# Mutating a nanobody against a WYL domain-containing protein

The target was a WYL domain-containing protein from a Gammaproteobacteria bacterium.

Target sequence: MDKSQCKEHARYMVTLRDEKGRLRPENFYVYRCYDDFMVVRFLDQDAFVHKLKYDDVVKVVKVTDVPLEKRYLLPEALLAKDNWKDKEVLHIYATSPGLGK

Starting nanobody, numbered sequentially rather than by an antibody scheme: QVQLVESGGGLAKPGGSLRLSCVATGTIPKDNIMGWYRQAPGKDRELVAEITSGGKTNYADSVKGRFTISRDDAKNAVYLQMSDLKSEDTAVYYCNITDIRRGRGSIRVSPYWGQGTRVTVSS

Folding the sequences together gives this model.
């Protein structure tokens, strides 16, 4: 996936690559598109906001625009690019061994 | 559980002032963002102002210089001082507190919403 395919406030059905190179189906909502990553919410992990690199999205299967009344709101401080520049911020599927297991 | 009680809405004339208050019950984690959102009929709910636990503020461009957000952690309260009110400020105003737990590659968020307080600005 690349930035030109990124739409804010859209739901994506995709194939992700995990840390071990395995392919997984996932569904996410996009809060913000940046040059090399997105700020997203995985639909099966309601309480979490993630940094997701475009390079980890192998295939886009379906894109659905989210109507105004169904959009998720997030404080601007959490969307800001500087909030996600931390060197220690890693992809959840690569770095969350206990979460969701 | 956190419950939010909003007050201070009502009717104002253009150029007037109102002060919105929101008081949270229960325990609020130290890392949080408090904010005010508004929704006019037929429009998206939009950010008006937010303030982090560190005191950093963000304002919508339409309210900069007219509205001031503040917080009182001893009272678990967030306030919106609205000055120089305009008809475009007419909306339902919602208090939000978003609790944050930072991890690697992700942030856990727990948003709490008030029921809203109506602000009407009319001549």
């Amino acid at each position: 996936m690349d930035k030109s395919q990124c739409k804010e406030h859209a739901r994506y059905m995709v194939t992700l690559r995990d840390e071990k190179g395995r392919l997984r189906p996932e569904n996410f909502y996009v809060y913000r598109c940046y040059d090399d990553f997105m700020v997203v919410r995985f639909l099966d992990q309601d309480a979490f906001v993630h940094k997701l690199k475009y390079d980890d999205v192998v295939k886009v299967v379906k894109v659905t625009d989210v109507p105004l009344e169904k959009r998720y709101l997030l404080p601007e401080a959490l969307l800001a690019k500087d909030n996600w520049k931390d060197k220690e911020v890693l992809h959840i599927y690569a770095t969350s061994p206990g979460l969701g297991k | 559980q956190v419950q939010l009680v909003e007050s201070g809405g009502g009717l104002a004339k253009p150029g007037g002032s109102l002060r919105l208050s929101c008081v949270a019950t229960g325990t609020i984690p130290k890392d949080n963002i408090m904010g005010w959102y508004r929704q006019a009929p037929g429009k998206d709910r939009e950010l008006v102002a937010e303030i982090t636990s560190g005191g950093k503020t963000n304002y919508a461009d339409s309210v900069k210089g007219r509205f001031t957000i503040s917080r009182d952690d001893a009272k678990n309260a967030v306030y919106l001082q609205m000055s120089d009110l305009k008809s475009e400020d007419t909306a339902v105003y919602y208090c939000n507190i978003t609790d944050i737990r930072r991890g690697r590659g992700s942030i856990r968020v727990s948003p709490y919403w008030g029921q809203g307080t109506r602000v009407t600005v009319s001549s």

No measurements enter this account; every structure and outcome was predicted.

## 1. T98V + R102P

With T98V + R102P in CDR3, binding would probably have been weaker than in the starting design, the first template. V98 lay against target P75 as threonine had, but proline lacked the arginine's hydrogen bond to target N83. The binder shifted and its I100 left target L78, suggesting that the lost bond or a stiffened loop was responsible.

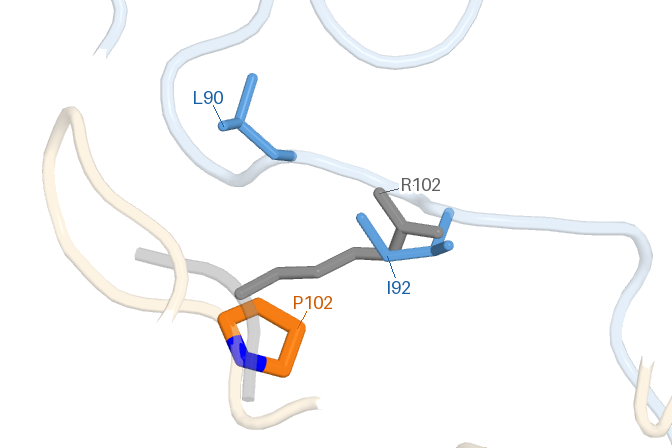
R102P near target L90 and I92, with the old binder overlaid on the new pose (old side chain gray, new orange, target blue). Each close-up shows one of several predicted models, with close polar atoms joined by dashes; the description keeps to bonds found in a majority of the models.

## 2. G105E + I107F

The forecast for G105E + I107F in CDR3 was essentially unchanged affinity. Position 105 kept its backbone hydrogen bond to target K51 but lost that to L90. F107 remained paired with target V49 and added L78 and N83 to its W84 contact, without net benefit. The template stayed.

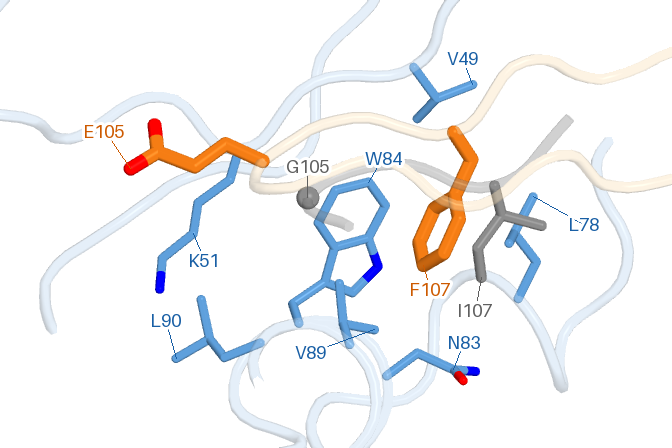
I107F and G105E with target V49, K51, L78, N83, W84 and L90.

## 3. N96F + G105K

The N96F + G105K mutant was expected to bind less tightly than the template. In CDR3, F96 made fuller contact with target P75, and R104 gained a salt bridge to target E88. However, K105 lost glycine's backbone bonds to both target K51 and L90, which may have outweighed those gains.

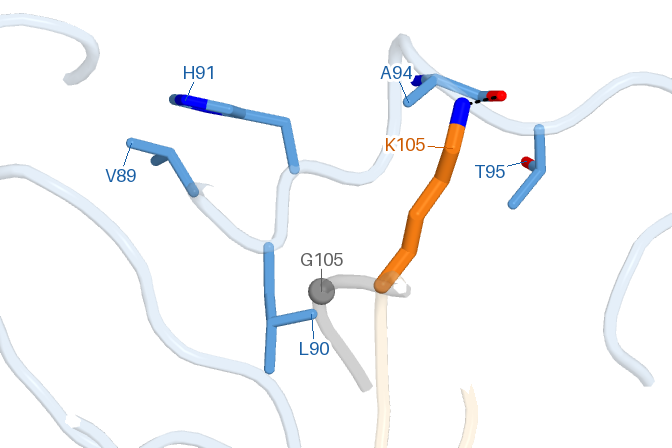
G105K beside target V89, L90 and H91.

## 4. E50Y + R104H

With E50Y + R104H included, the binder was predicted to fall far short of the template, and no reliable complex emerged. CDR3 residue R104 had only grazed target L90, whereas E50 in CDR2 had hydrogen-bonded to the backbone of target E76 and A77. A carboxylate suits the exposed amides at the start of a helix, so its loss was the likelier cause.

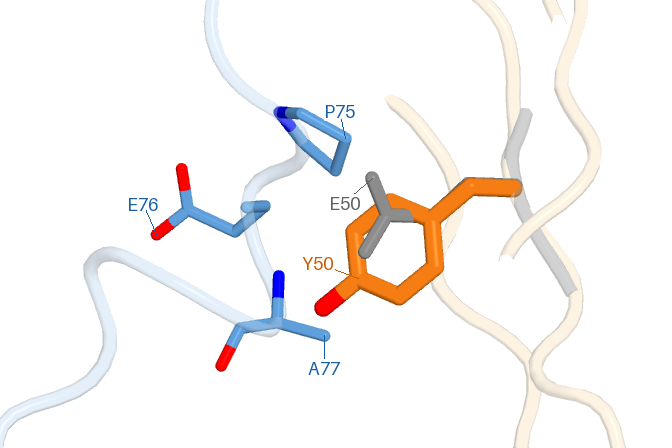
E50Y overlaid on the earlier pose, with target P75, E76 and A77.

## 5. I100L + R104A + S106A + P111R

For the CDR3 variant I100L + R104A + S106A + P111R, the computed result was a gain in binding, making it the new template. L100, A104 and A106 kept their predecessors' contacts with target L78, L90 and H50, respectively. Unlike proline, R111 engaged the target, hydrogen-bonding to the L73 backbone and resting on L74. That bond plausibly helped, although its effect was not isolated and framework contacts with target L68 and L73 were reduced.

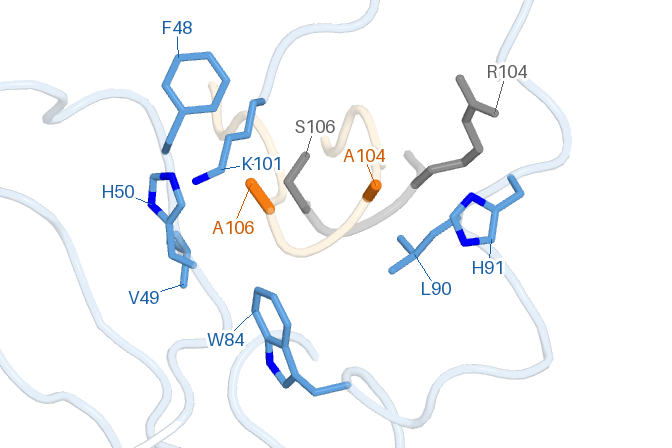
S106A and R104A near target F48, H50, L90 and H91.

## 6. I33F + R101K

When I33F + R101K was introduced, predicted binding dropped sharply, leaving no credible pose. R101 in CDR3 had no stable target contact, but I33 in CDR1 had fitted against target P75, A77 and L78. An aromatic ring may have been too bulky there.

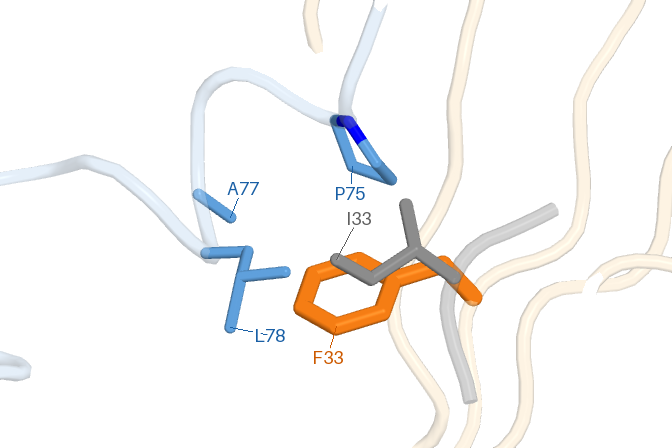
I33F with target P75, A77 and L78.

## 7. E50N + G103Y + A106Q + R111L

Making E50N + G103Y + A106Q + R111L would probably have compromised binding severely; the complex could not be modelled with confidence. The mutations removed the carboxylate that bound target E76 and A77 and the arginine that bound L73. They also enlarged binder 106, beside target H50, and the previously unengaged 103. No single cause could be assigned.

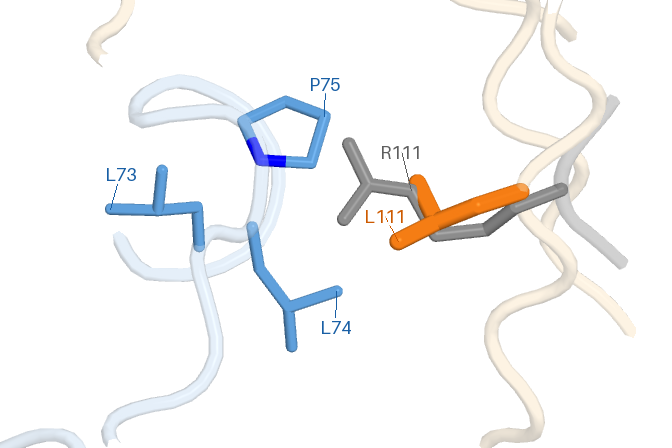
R111L superimposed on the earlier pose, with target L73, L74 and P75.

## 8. I33T + E50L + R108H + R111L

The outlook for I33T + E50L + R108H + R111L was a large loss of affinity, with no dependable pose. Leucine side chains could not supply the hydrogen bonds of binder E50 and R111. Threonine offered less nonpolar surface to target P75 and L78, and histidine replaced an arginine that had lain against target F48. Any of these could have contributed.

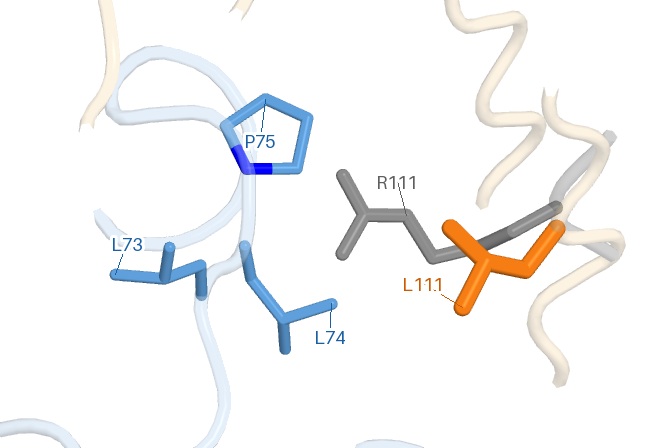
R111L placed on the earlier pose beside target L73, L74 and P75.

## 9. L100G + R102G + G103I + R108Q

The L100G + R102G + G103I + R108Q mutant was expected to bind far less well, and its placement was uncertain. The new glycines removed side chains that had met target L78, N83 and V89, and perhaps loosened CDR3. The effects of enlarging binder 103 and changing the partner of target F48 could not be separated from this.

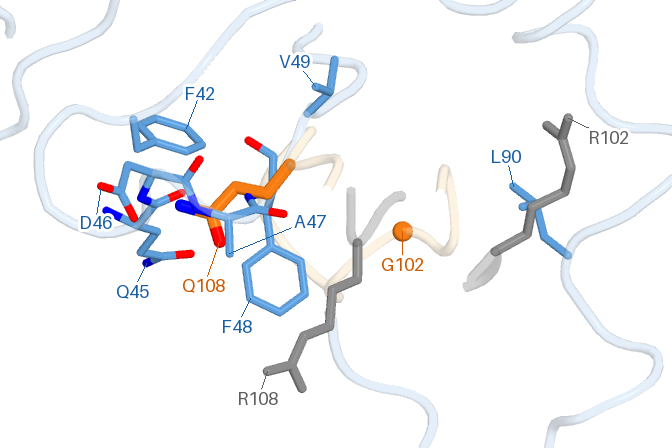
R102G and R108Q overlaid on the earlier pose, near target A47, F48, V49 and L90.

## 10. R101N + R111M

Carrying R101N + R111M, the binder was predicted to underperform the template by a wide margin. Position 101 remained without a stable target contact, while M111 touched target P75 and lost the bond to L73. The binder moved, separating I33 from target A77 and L78, and R102 from target N83. This suggested that R111 helped hold the orientation.

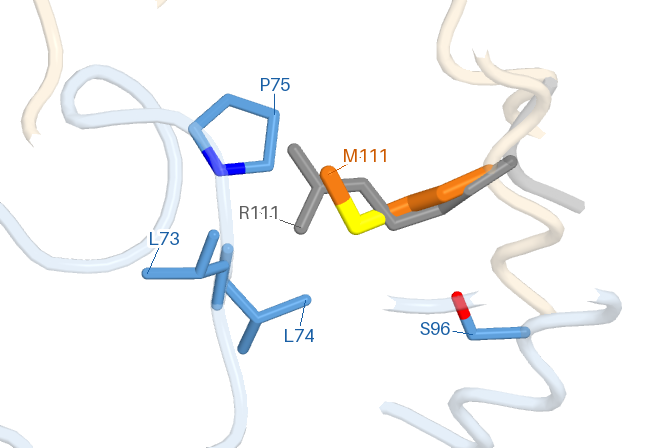
R111M with target L73, L74 and P75, the old binder overlaid on the new pose.

## 11. M34K + V109Y

Modelled binding of the M34K + V109Y variant exceeded that of the template, which it replaced. Position 34 in CDR1 made no lasting target contact in either form. In CDR3, Y109 preserved valine's backbone bond to target A47 and contact with L78, while also reaching against A47, F48, V49 and L74. Fuller coverage of this hydrophobic patch was the likely benefit.

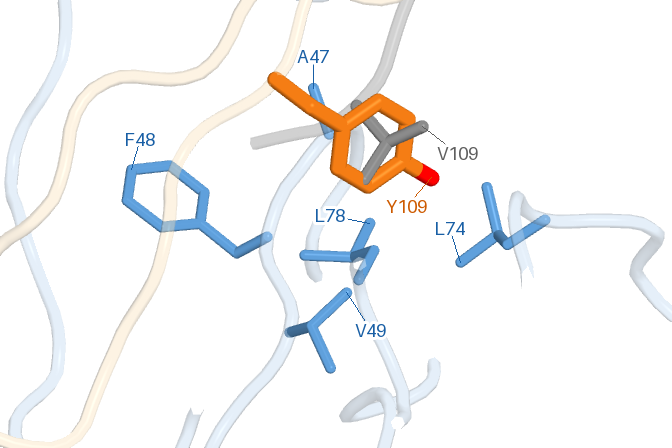
V109Y among target A47, F48, V49, L74 and L78.

## 12. N58W + G103F

When N58W + G103F was introduced, the predicted complex was tighter, and this mutant became the template. W58 in CDR2 offered a broader surface than asparagine to target E76. F103 reached target F48 and I92, where glycine had made no stable contact. Binder A106 also gained contact with target F48, while binder Y109 lost it. Either new ring could have helped by burying more surface.

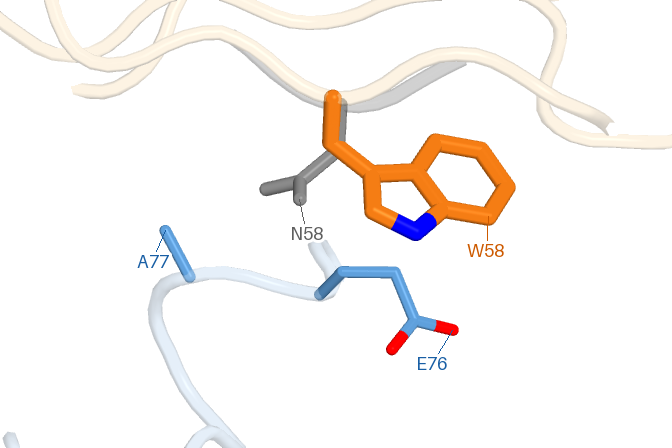
N58W beside target E76 and A77.

## 13. W58D + A104G

With W58D + A104G, binding would probably have been greatly impaired; no convincing pose was found. Aspartate replaced the ring beside target E76 with a like charge, inviting repulsion. A104 had only brushed target E88, V89 and I92, but glycine might also have made the loop less ordered.

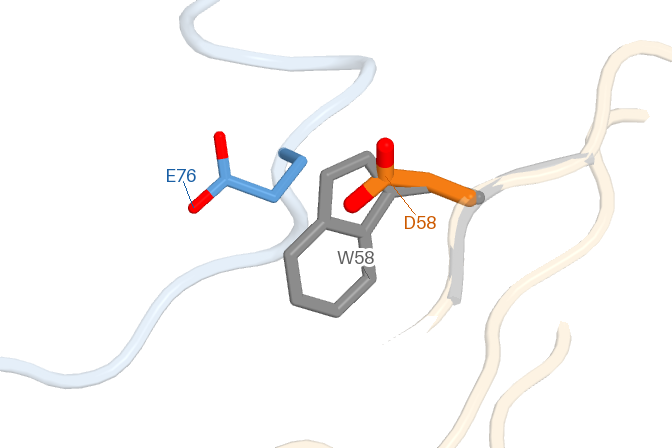
W58D superimposed on the earlier pose, with target E76.

## 14. I107V + R108K

The prediction for I107V + R108K was no real difference in affinity, so the template was retained. V107 kept the backbone bond to target V49 and contact with W84, and touched L78 as binder Y109 traded that residue for F48. K108 lay on target F48 like arginine. These conservative changes apparently preserved the strand pairing.

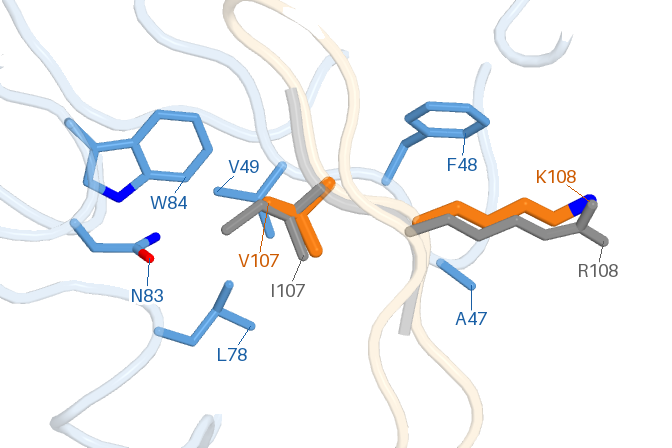
I107V and R108K with target A47, F48, V49, L78 and W84.

## 15. W58H + R111Y

The W58H + R111Y mutant was expected to bind more weakly than the template. H58 still met target E76, with a smaller ring. Y111 hydrogen-bonded to the backbone of target L74 as well as L73, and lay against both and P75, while binder A106 left target F48. The contacts did not clearly explain the decline.

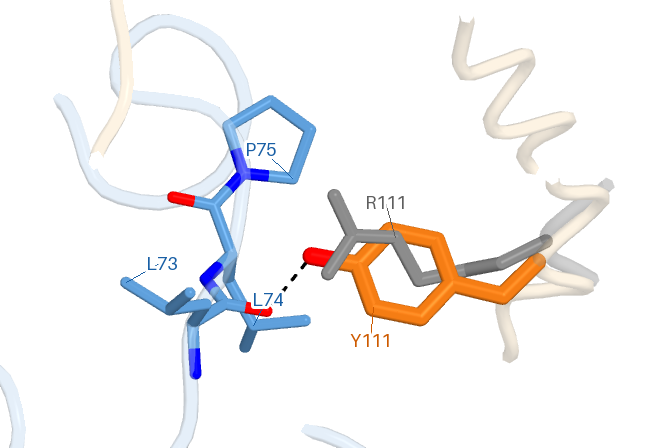
R111Y with target L73, L74 and P75.

## 16. F103Y + A106E

With F103Y + A106E present, the binder was predicted to trail the template badly. Y103 lost target F48 and I92, and E106 left F48, H50 and I92, merely grazing H91. The binder shifted, forming new backbone bonds to target Y93 and K101 but losing its bonds to V49, K51 and N83. A larger, charged residue probably fitted poorly in alanine's place, although the added hydroxyl at 103 may have contributed.

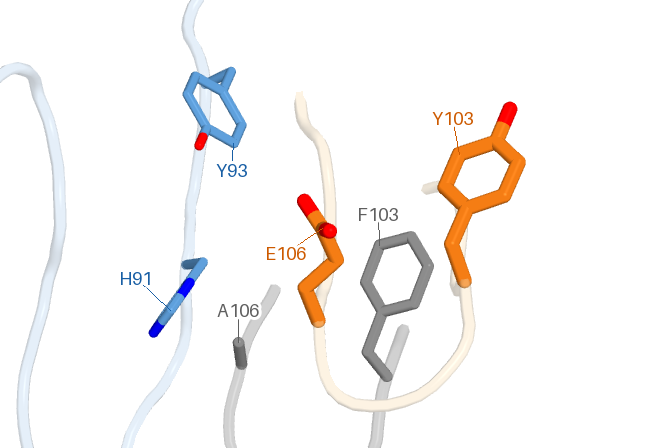
A106E and F103Y near target H91 and Y93, with the old binder overlaid on the new pose.

## What the predictions favored

The best design was mutant 12, carrying M34K + N58W + I100L + G103F + R104A + S106A + V109Y + P111R. Its interface was modelled confidently, and its predicted binding far exceeded that of the starting nanobody.

Final sequence: QVQLVESGGGLAKPGGSLRLSCVATGTIPKDNIKGWYRQAPGKDRELVAEITSGGKTWYADSVKGRFTISRDDAKNAVYLQMSDLKSEDTAVYYCNITDLRRFAGAIRYSRYWGQGTRVTVSS

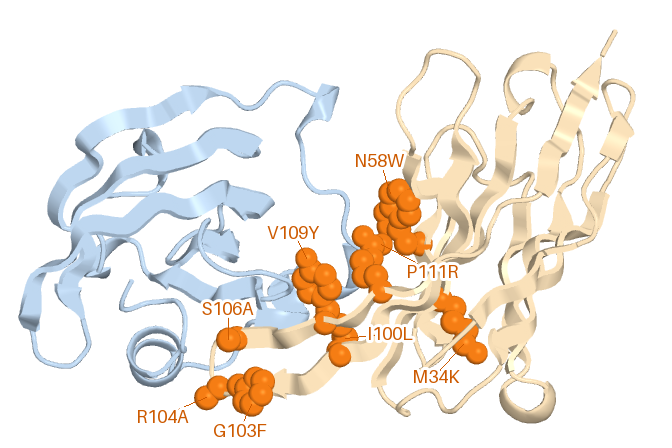
The final complex, with the target pale blue, the binder pale orange and mutated side chains as orange spheres.

The predictions favored a CDR3 paired along the target strand, with backbone bonds from binder 105, 107 and 109 to target K51, V49 and A47. Around this pairing, they favored aromatic side chains at binder 103 and 109 and a small alanine at 106, covering target F48, V49, L74 and I92. Binder 107 tolerated smaller and larger hydrophobic residues, and 108 accepted lysine.

Around target P75 to L78, the preferred binder had aliphatic I33 and L100, a carboxylate at 50 and tryptophan at 58. Binder R102 and R111 supplied hydrogen bonds to target N83 and L73, while framework Y37 and R45 rested on L73.

Because mutations came in groups, individual assignments remained inferences. The predictions argued against replacing binder I33, E50, R102 or R111, placing an acid at 58, or putting a larger polar residue at 106. Extra contacts alone did not ensure better predicted binding.